Editing a minibinder against a valyl-tRNA synthetase tRNA-binding arm

The target was a valyl-tRNA synthetase tRNA-binding arm domain-containing protein from Ramlibacter.

Target sequence: MSQVPSHPAIEQARSKTDQVQRDLEVASAELGLTHGALERELPPDVKQGDVAWALHQNKVLERKVQQAAEELEEVTELLEQVKGDGA

Starting binder: SSKRRRRKLRRLIRKSKRLFRKAKRKARRKKSSSRTRRLLRIIANAISALEDVLEAAEDADGEISEEVLEAAEEAGEVLIEILISLIVILSA

Structure prediction before any mutation:
């Protein structure tokens, strides 16, 4: 029950980074599902030229969004360690 | 040093905001998909989250490690890459 409240700015940052990393994970998953559906539904001859470029760009975007989610998750975890130190 | 890292994070945030405004303008002109607009909203919130980390480092001086600031800088660099990628996609 007893708690040492973290500095309000630390808790604000922790809460915000936590929410955003979760939203980025959802966004990355949606990009992955879209890519997989198009890969499965489009014939091989259609997946050339401009369509291949677009599929590649979607995959690159998916990977970068996932990486941002992971970096913000690390920020969240580090801020939780400050909170949990019981200063 | 913590002061140097805070200064770098601030510069990354400002760059992210400039790129975000450019991406938003292009998304409006293209009448981009709801998924693109939602991703842009999440990126705006991510930039705001980095602002909150910077504010915490300034307000709670000594309680925020340089490791936190380094992770925030890495996140900011990736957000910039995302925004550049979105601008390229929205310009095609």
């Amino acid at each position: 029950m007893s708690q040492v409240p973290s500095h309000p700015a630390i808790e604000q940052a922790r809460s915000k980074t936590d929410q955003v990393q979760r939203d980025l994970e959802v966004a990355s998953a949606e990009l992955g599902l879209t890519h997989g559906a198009l890969e499965r539904e489009l014939p091989p001859d259609v997946k050339q030229g401009d369509v291949a470029w677009a599929l590649h760009q979607n995959k690159v975007l998916e990977r970068k969004v996932q990486q941002a989610a992971e970096e913000l998750e690390e920020v969240t975890e580090l801020l939780e360690q400050v909170k949990g130190d019981g200063a | 040093s913590s002061k140097r890292r805070r200064r770098k994070l601030r510069r990354l945030i400002r760059k992210s905001k400039r790129l975000f405004r450019k991406a938003k303008r292009k998304a409006r002109r293209k009448k981009s998909s709801s998924r693109t607009r939602r991703l842009l909203r999440i990126i705006a919130n991510a930039i705001s989250a980095l602002e909150d980390v910077l504010e915490a480092a300034e307000d709670a001086d000594g309680e925020i490690s340089e490791e936190v600031l380094e992770a925030a800088e890495e996140a900011g660099e990736v957000l910039i890459e995302i925004l550049i990628s979105l601008i390229v996609i929205l310009s095609a």

All structures and effects on binding here are a prediction model's best guesses, not measurements.

Design 1. A to K at position 46, in the binder's second helix, was predicted to be strongly deleterious. The alanine had only grazed the target's V20 and L72, and with lysine the model could not place the binder reliably. A long, charged side chain probably had neither room nor a partner among these hydrophobic residues. The starting design remained the baseline.

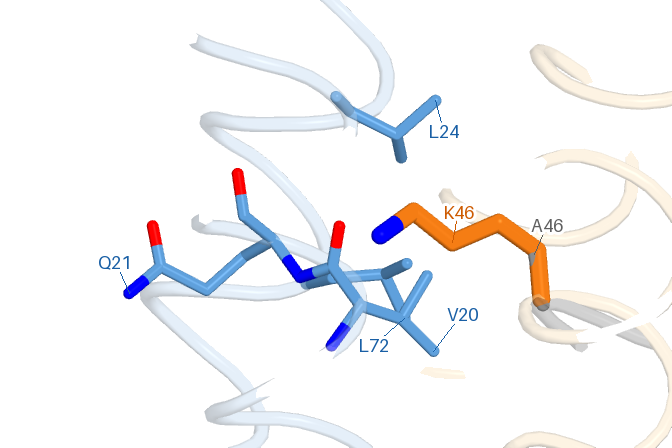
A to K at position 46, overlaid on the earlier pose near target V20 and L72, with the old side chain gray, the new one orange and target residues blue. Here and below, any dashes link polar atoms that lie close in one sampled model; the description keeps to bonds found in a majority of the models.

Design 2. A to V at position 60, in the loop after the second helix, came out neutral in the prediction. Valine rested against the target's H7 and I10 just as alanine had. The extra bulk apparently fitted but reached nothing new, and the edit was not kept.

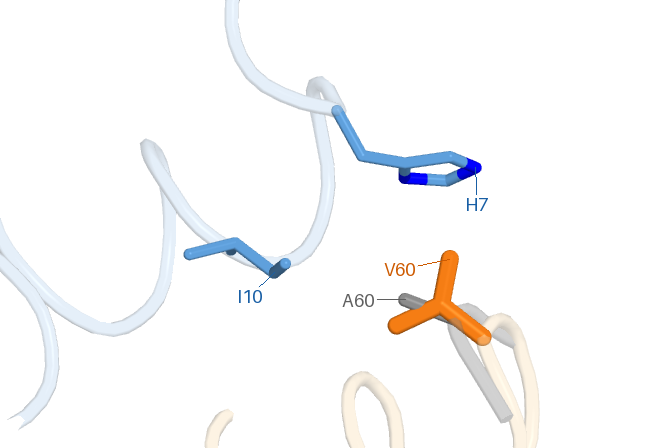
A to V at position 60, beside target H7 and I10.

Design 3. V to T at position 78, in the third helix, was predicted to be beneficial. Valine had lain against the target's Q67 and A68. Threonine, nearly the same shape but with a hydroxyl in place of a methyl, preserved that fit and added hydrogen bonds to the target's Q67 and E71. Giving these polar neighbors a partner likely explained the gain. This became the baseline.

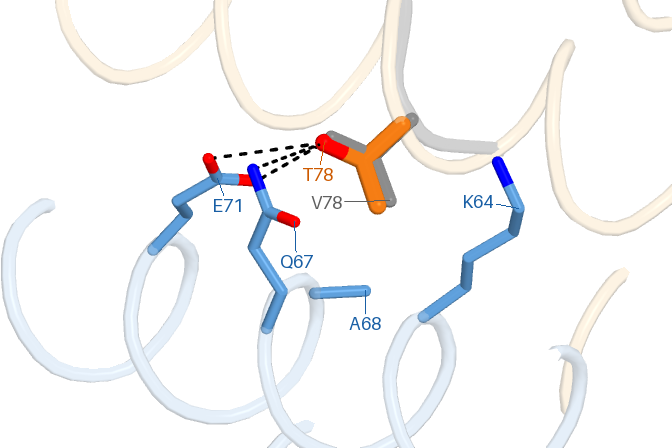
V to T at position 78, with target Q67, A68 and E71.

Design 4. For D to Y at position 52, in the second helix, the predicted effect was strongly deleterious. The aspartate had sat against the target's Q12 and A13 and hydrogen bonded to Q12, whereas the tyrosine variant had no dependable binding arrangement. The ring may have been too large, and it also removed a negative charge near the target's K16. The aspartate stayed.

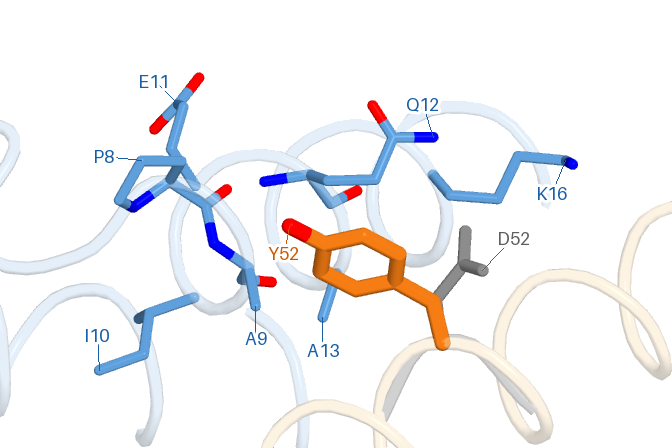
D to Y at position 52, overlaid on the earlier pose near target Q12, A13 and K16.

Design 5. A to Y at position 46 was predicted to be severely deleterious and was dropped. Alanine's light contact with the target's V20 and L72 again gave way to an uncertain complex. Since a charged chain and an uncharged ring fared alike, size was the likelier problem. A residue that hardly touches the target does not necessarily have room to grow.

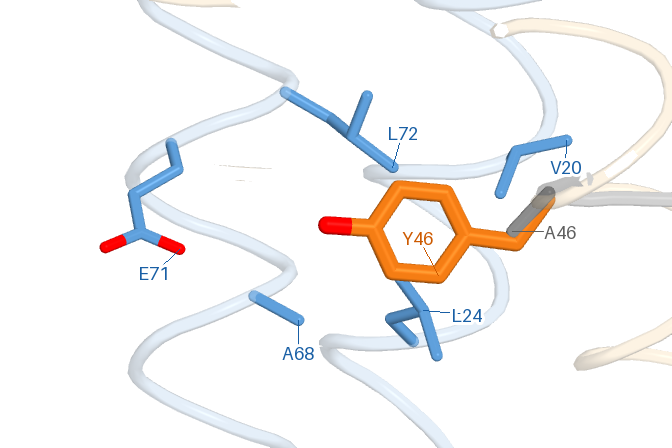
A to Y at position 46, overlaid on the earlier pose near target V20, L24 and L72.

Design 6. Together, A to G at position 60 and T to I at position 78 were predicted to be deleterious. Glycine lost the contact with the target's I10 and only brushed H7. Isoleucine still met the target's Q67 and A68, but had no hydroxyl to bond with Q67 and E71. Either loss could have been responsible, and neither edit was kept.

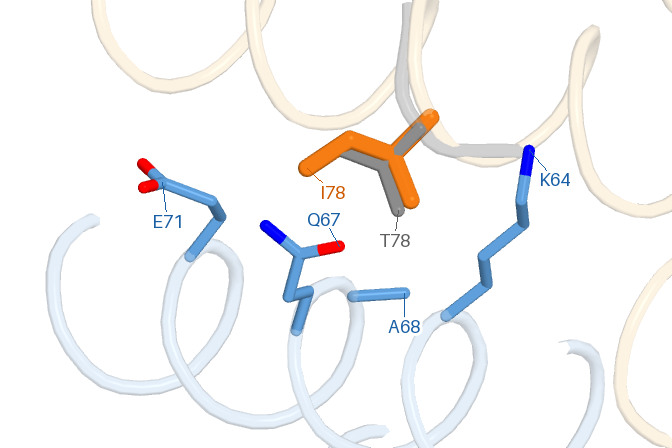
T to I at position 78, with target Q67, A68 and E71.

Design 7. L to M at position 79 and V to A at position 88, both in the third helix, had a neutral predicted effect. Methionine skimmed the target's A68 as leucine had, and alanine still reached the target's W53. Elsewhere, binder L86 lost contact with target L61. These conservative swaps seemed tolerated as a pair, but the baseline stood.

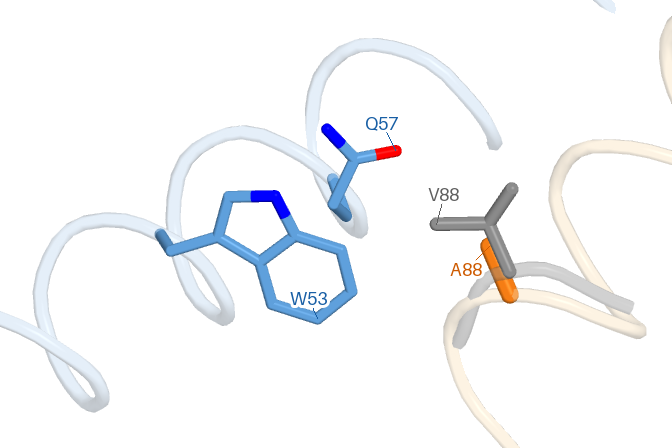
V to A at position 88, near target W53 and Q57.

Design 8. The model rated E to D at position 74, in the third helix, as neutral. The binder's glutamate had touched the target's E71, with its negative charge close to both E71 and the target's own E74. The shorter aspartate kept the contact without the close approach of like charges, and binder D52 gained a salt bridge to target K16. The contacts did not explain why this brought no benefit. The edit was set aside.

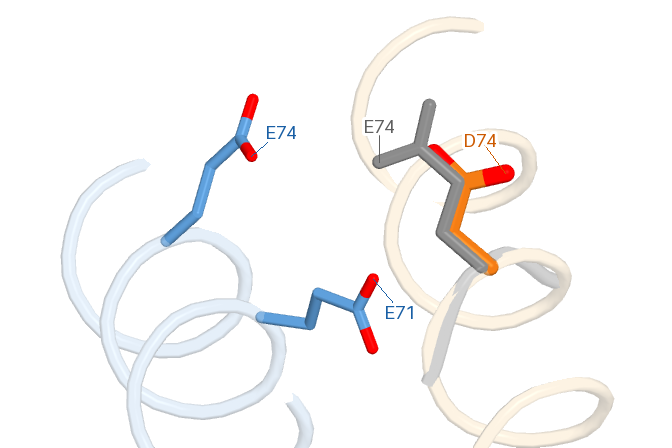
E to D at binder position 74, facing target E71 and E74.

Design 9. R to N at position 35, in the second helix, combined with E to Y at position 74, was predicted to be deleterious. Arginine had hydrogen bonded to the target's T34, while the shorter asparagine merely grazed the target's E30. Tyrosine kept the contact with target E71 and removed the repulsion between acids. The lost bond or the bulky ring may have outweighed that relief. Both edits were discarded.

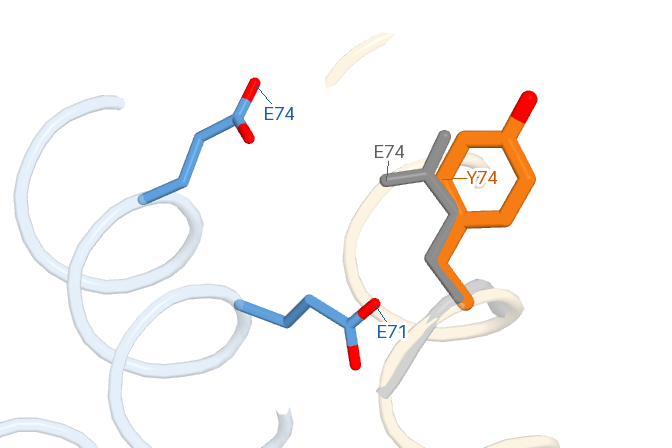
E to Y at binder position 74, facing target E71 and E74.

Design 10. T to R at position 78 with I to D at position 82, both in the third helix, gave a strongly deleterious prediction. Threonine had bonded to the target's Q67 and E71, and isoleucine had nestled against the target's K64 and V65. With both replaced, no trustworthy placement emerged. Arginine may have crowded the site, or aspartate may have buried a charge beside V65. The baseline was unchanged.

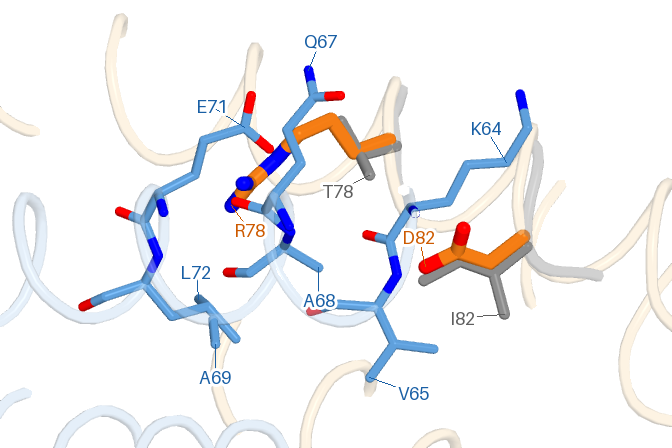
T to R at position 78 and I to D at position 82, overlaid on the earlier pose near target K64, V65, Q67 and E71.

Design 11. I to E at position 84, in the third helix, was predicted to be neutral. Neither side chain made lasting contact with the target, which probably explained why such a large change in chemistry mattered so little. It was not carried forward.

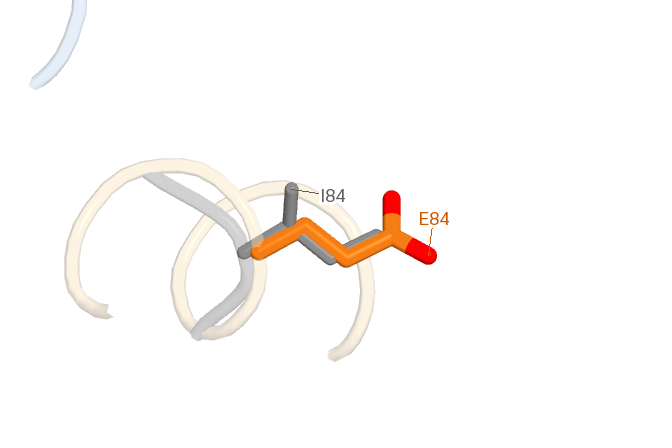
I to E at position 84, with no target residue close enough to draw.

Design 12. A to M at position 49, in the second helix, was deleterious according to the prediction. Methionine retained alanine's contacts with the target's K16 and T17 and also reached the target's L72. The added contact did not pay off, perhaps because the longer chain strained a close fit between the helices. Alanine was retained.

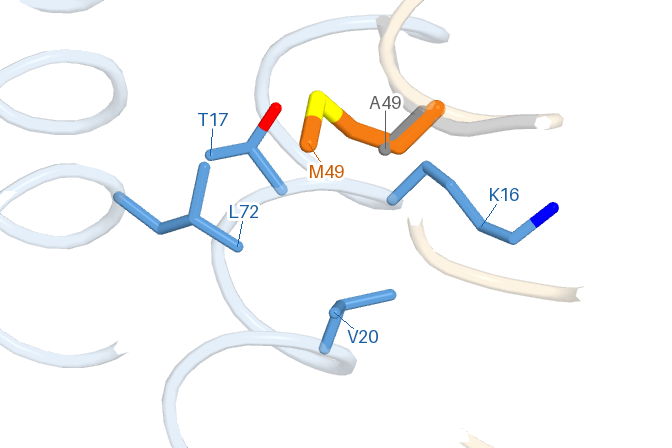
A to M at position 49, among target K16, T17, V20 and L72.

Design 13. I to L at position 42, in the second helix, plus T to L at position 78 was predicted to be deleterious. Isoleucine had contacted the target's D23 and L24, but leucine kept only D23. At position 78, leucine still lay against the target's Q67 and A68 without the hydrogen bonds. Binder E74 was no longer close to target E74, evidently too little to compensate. The result fitted a preference for a hydroxyl at 78, though losing L24 could also have explained it. Neither edit was adopted.

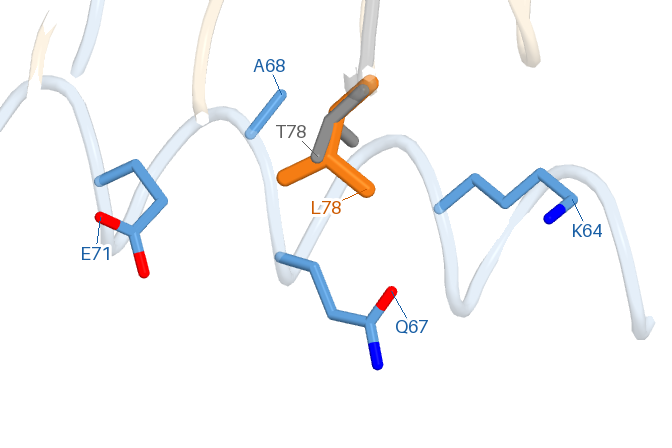
T to L at position 78, with target Q67, A68 and E71.

Design 14. R to Q at position 35 and A to L at position 92, the binder's last residue, were predicted to be strongly beneficial. Glutamine kept arginine's hydrogen bond to the target's T34 and added another to the backbone of the target's E30. One carbon longer than the asparagine in design 9, it apparently had the necessary reach. Leucine met the target's W53 as alanine had, presumably offering the ring more hydrophobic surface. The gain could not be assigned to either edit alone, and both entered the baseline.

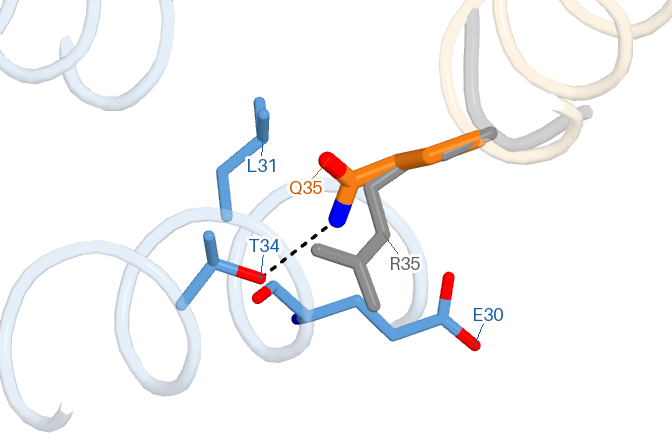
R to Q at position 35, with target E30, L31 and T34.

Design 15. The prediction for S to Q at position 85 with V to I at position 88, in the third helix, was beneficial. In the baseline, serine had made only glancing contact with the target's Q57 and L61. Glutamine hydrogen bonded to both the side chain and backbone of Q57 and lay along the target's V60 and L61. Isoleucine gave up valine's contact with target W53 and just brushed Q57, while binder A71 lost contact with target V75. Glutamine looked the likelier source of the gain, but was never tried alone. Both edits joined the baseline.

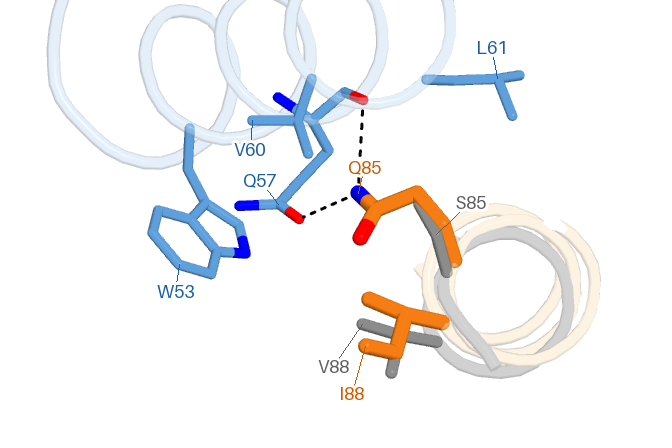
S to Q at position 85 and V to I at position 88, near target W53, Q57, V60 and L61.

Design 16. L to P at position 39, in the second helix, was predicted to be strongly deleterious. Leucine had fitted against the target's L61 and V65, while proline held no stable contact. Binder Q35 also lost its bond to target T34, and binder L86 its contact with target L61. Proline lacks the backbone NH that a helix relies on, so it probably distorted the helix as well as removing a hydrophobic anchor. Leucine stayed.

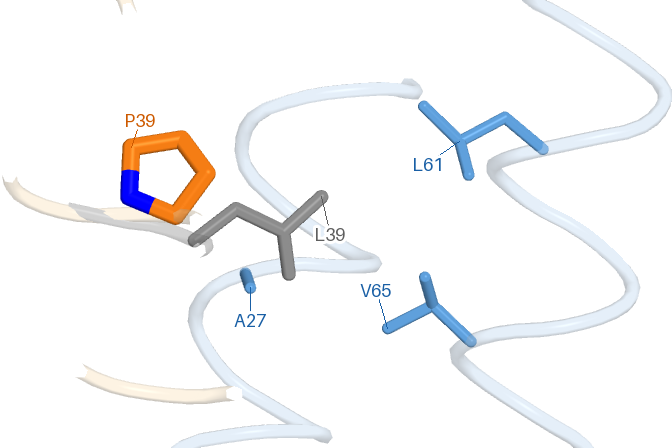
L to P at position 39, near target A27, L61 and V65.

Design 17. E to K at position 63, in the loop between the second and third helices, was neutral in the prediction. Glutamate had leaned on the target's I10, whereas lysine only grazed the target's I10 and V82. Binder E67 gained contact with target L78 but came near the like charge of target E74, and binder E74 lost contact with target E71. These shifts may have canceled out. The edit was not kept.

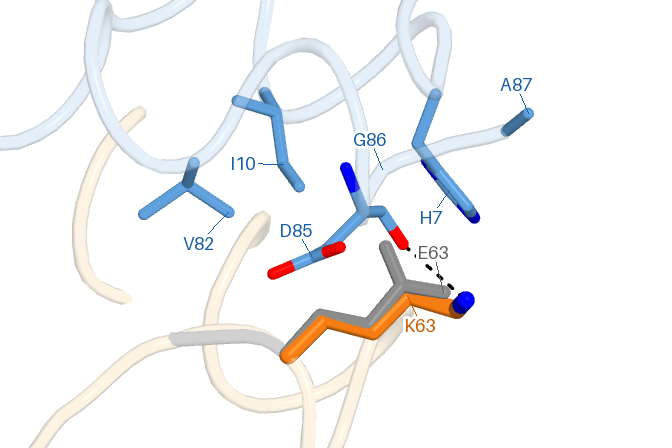
E to K at position 63, near target H7, I10 and V82.

Design 15 was the best overall, with a confidently modelled interface and a large predicted improvement over the start. It carried R to Q at position 35, V to T at 78, S to Q at 85, V to I at 88 and A to L at 92.

Final binder: SSKRRRRKLRRLIRKSKRLFRKAKRKARRKKSSSQTRRLLRIIANAISALEDVLEAAEDADGEISEEVLEAAEEAGETLIEILIQLIIILSL

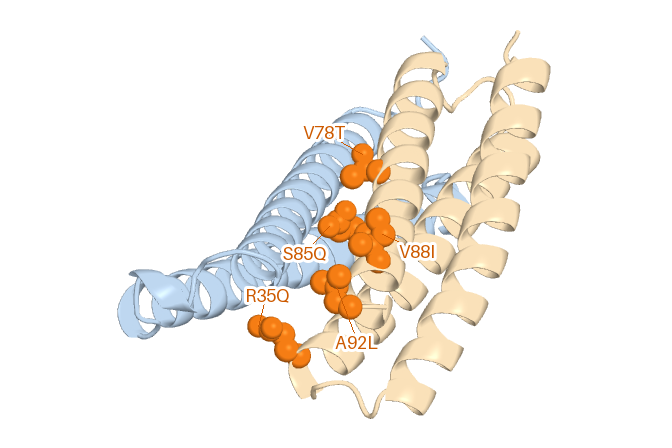
The final complex, with the target pale blue, the binder pale orange and side chains that differ from the start as orange spheres.

For this target, the predictions favored close-fitting hydrophobic residues supported by neutral hydrogen bonding groups. Binder L39, I42, I82, L86 and I89 covered the target's L24, L61 and V65, and L92 met the target's W53. Threonine at 78, facing target Q67 and E71, was the only edit shown to help on its own. Glutamines at 35 and 85 reached the target's E30, T34 and Q57, though each arrived with a second edit. Binder R38, D52 and E81 formed salt bridges with target E30, K16 and K64, respectively.

The predictions also favored keeping alanine at binder positions 46 and 49, and a small hydrophobic side chain at 60. They argued against an aromatic ring at 52 and proline at 39. Less certainly, since these came in pairs, they argued against large residues at 78, a charge at 82, asparagine at 35 and glycine at 60. Reversing the charge at 63, adding one at 84 or shortening the acid at 74 made little predicted difference.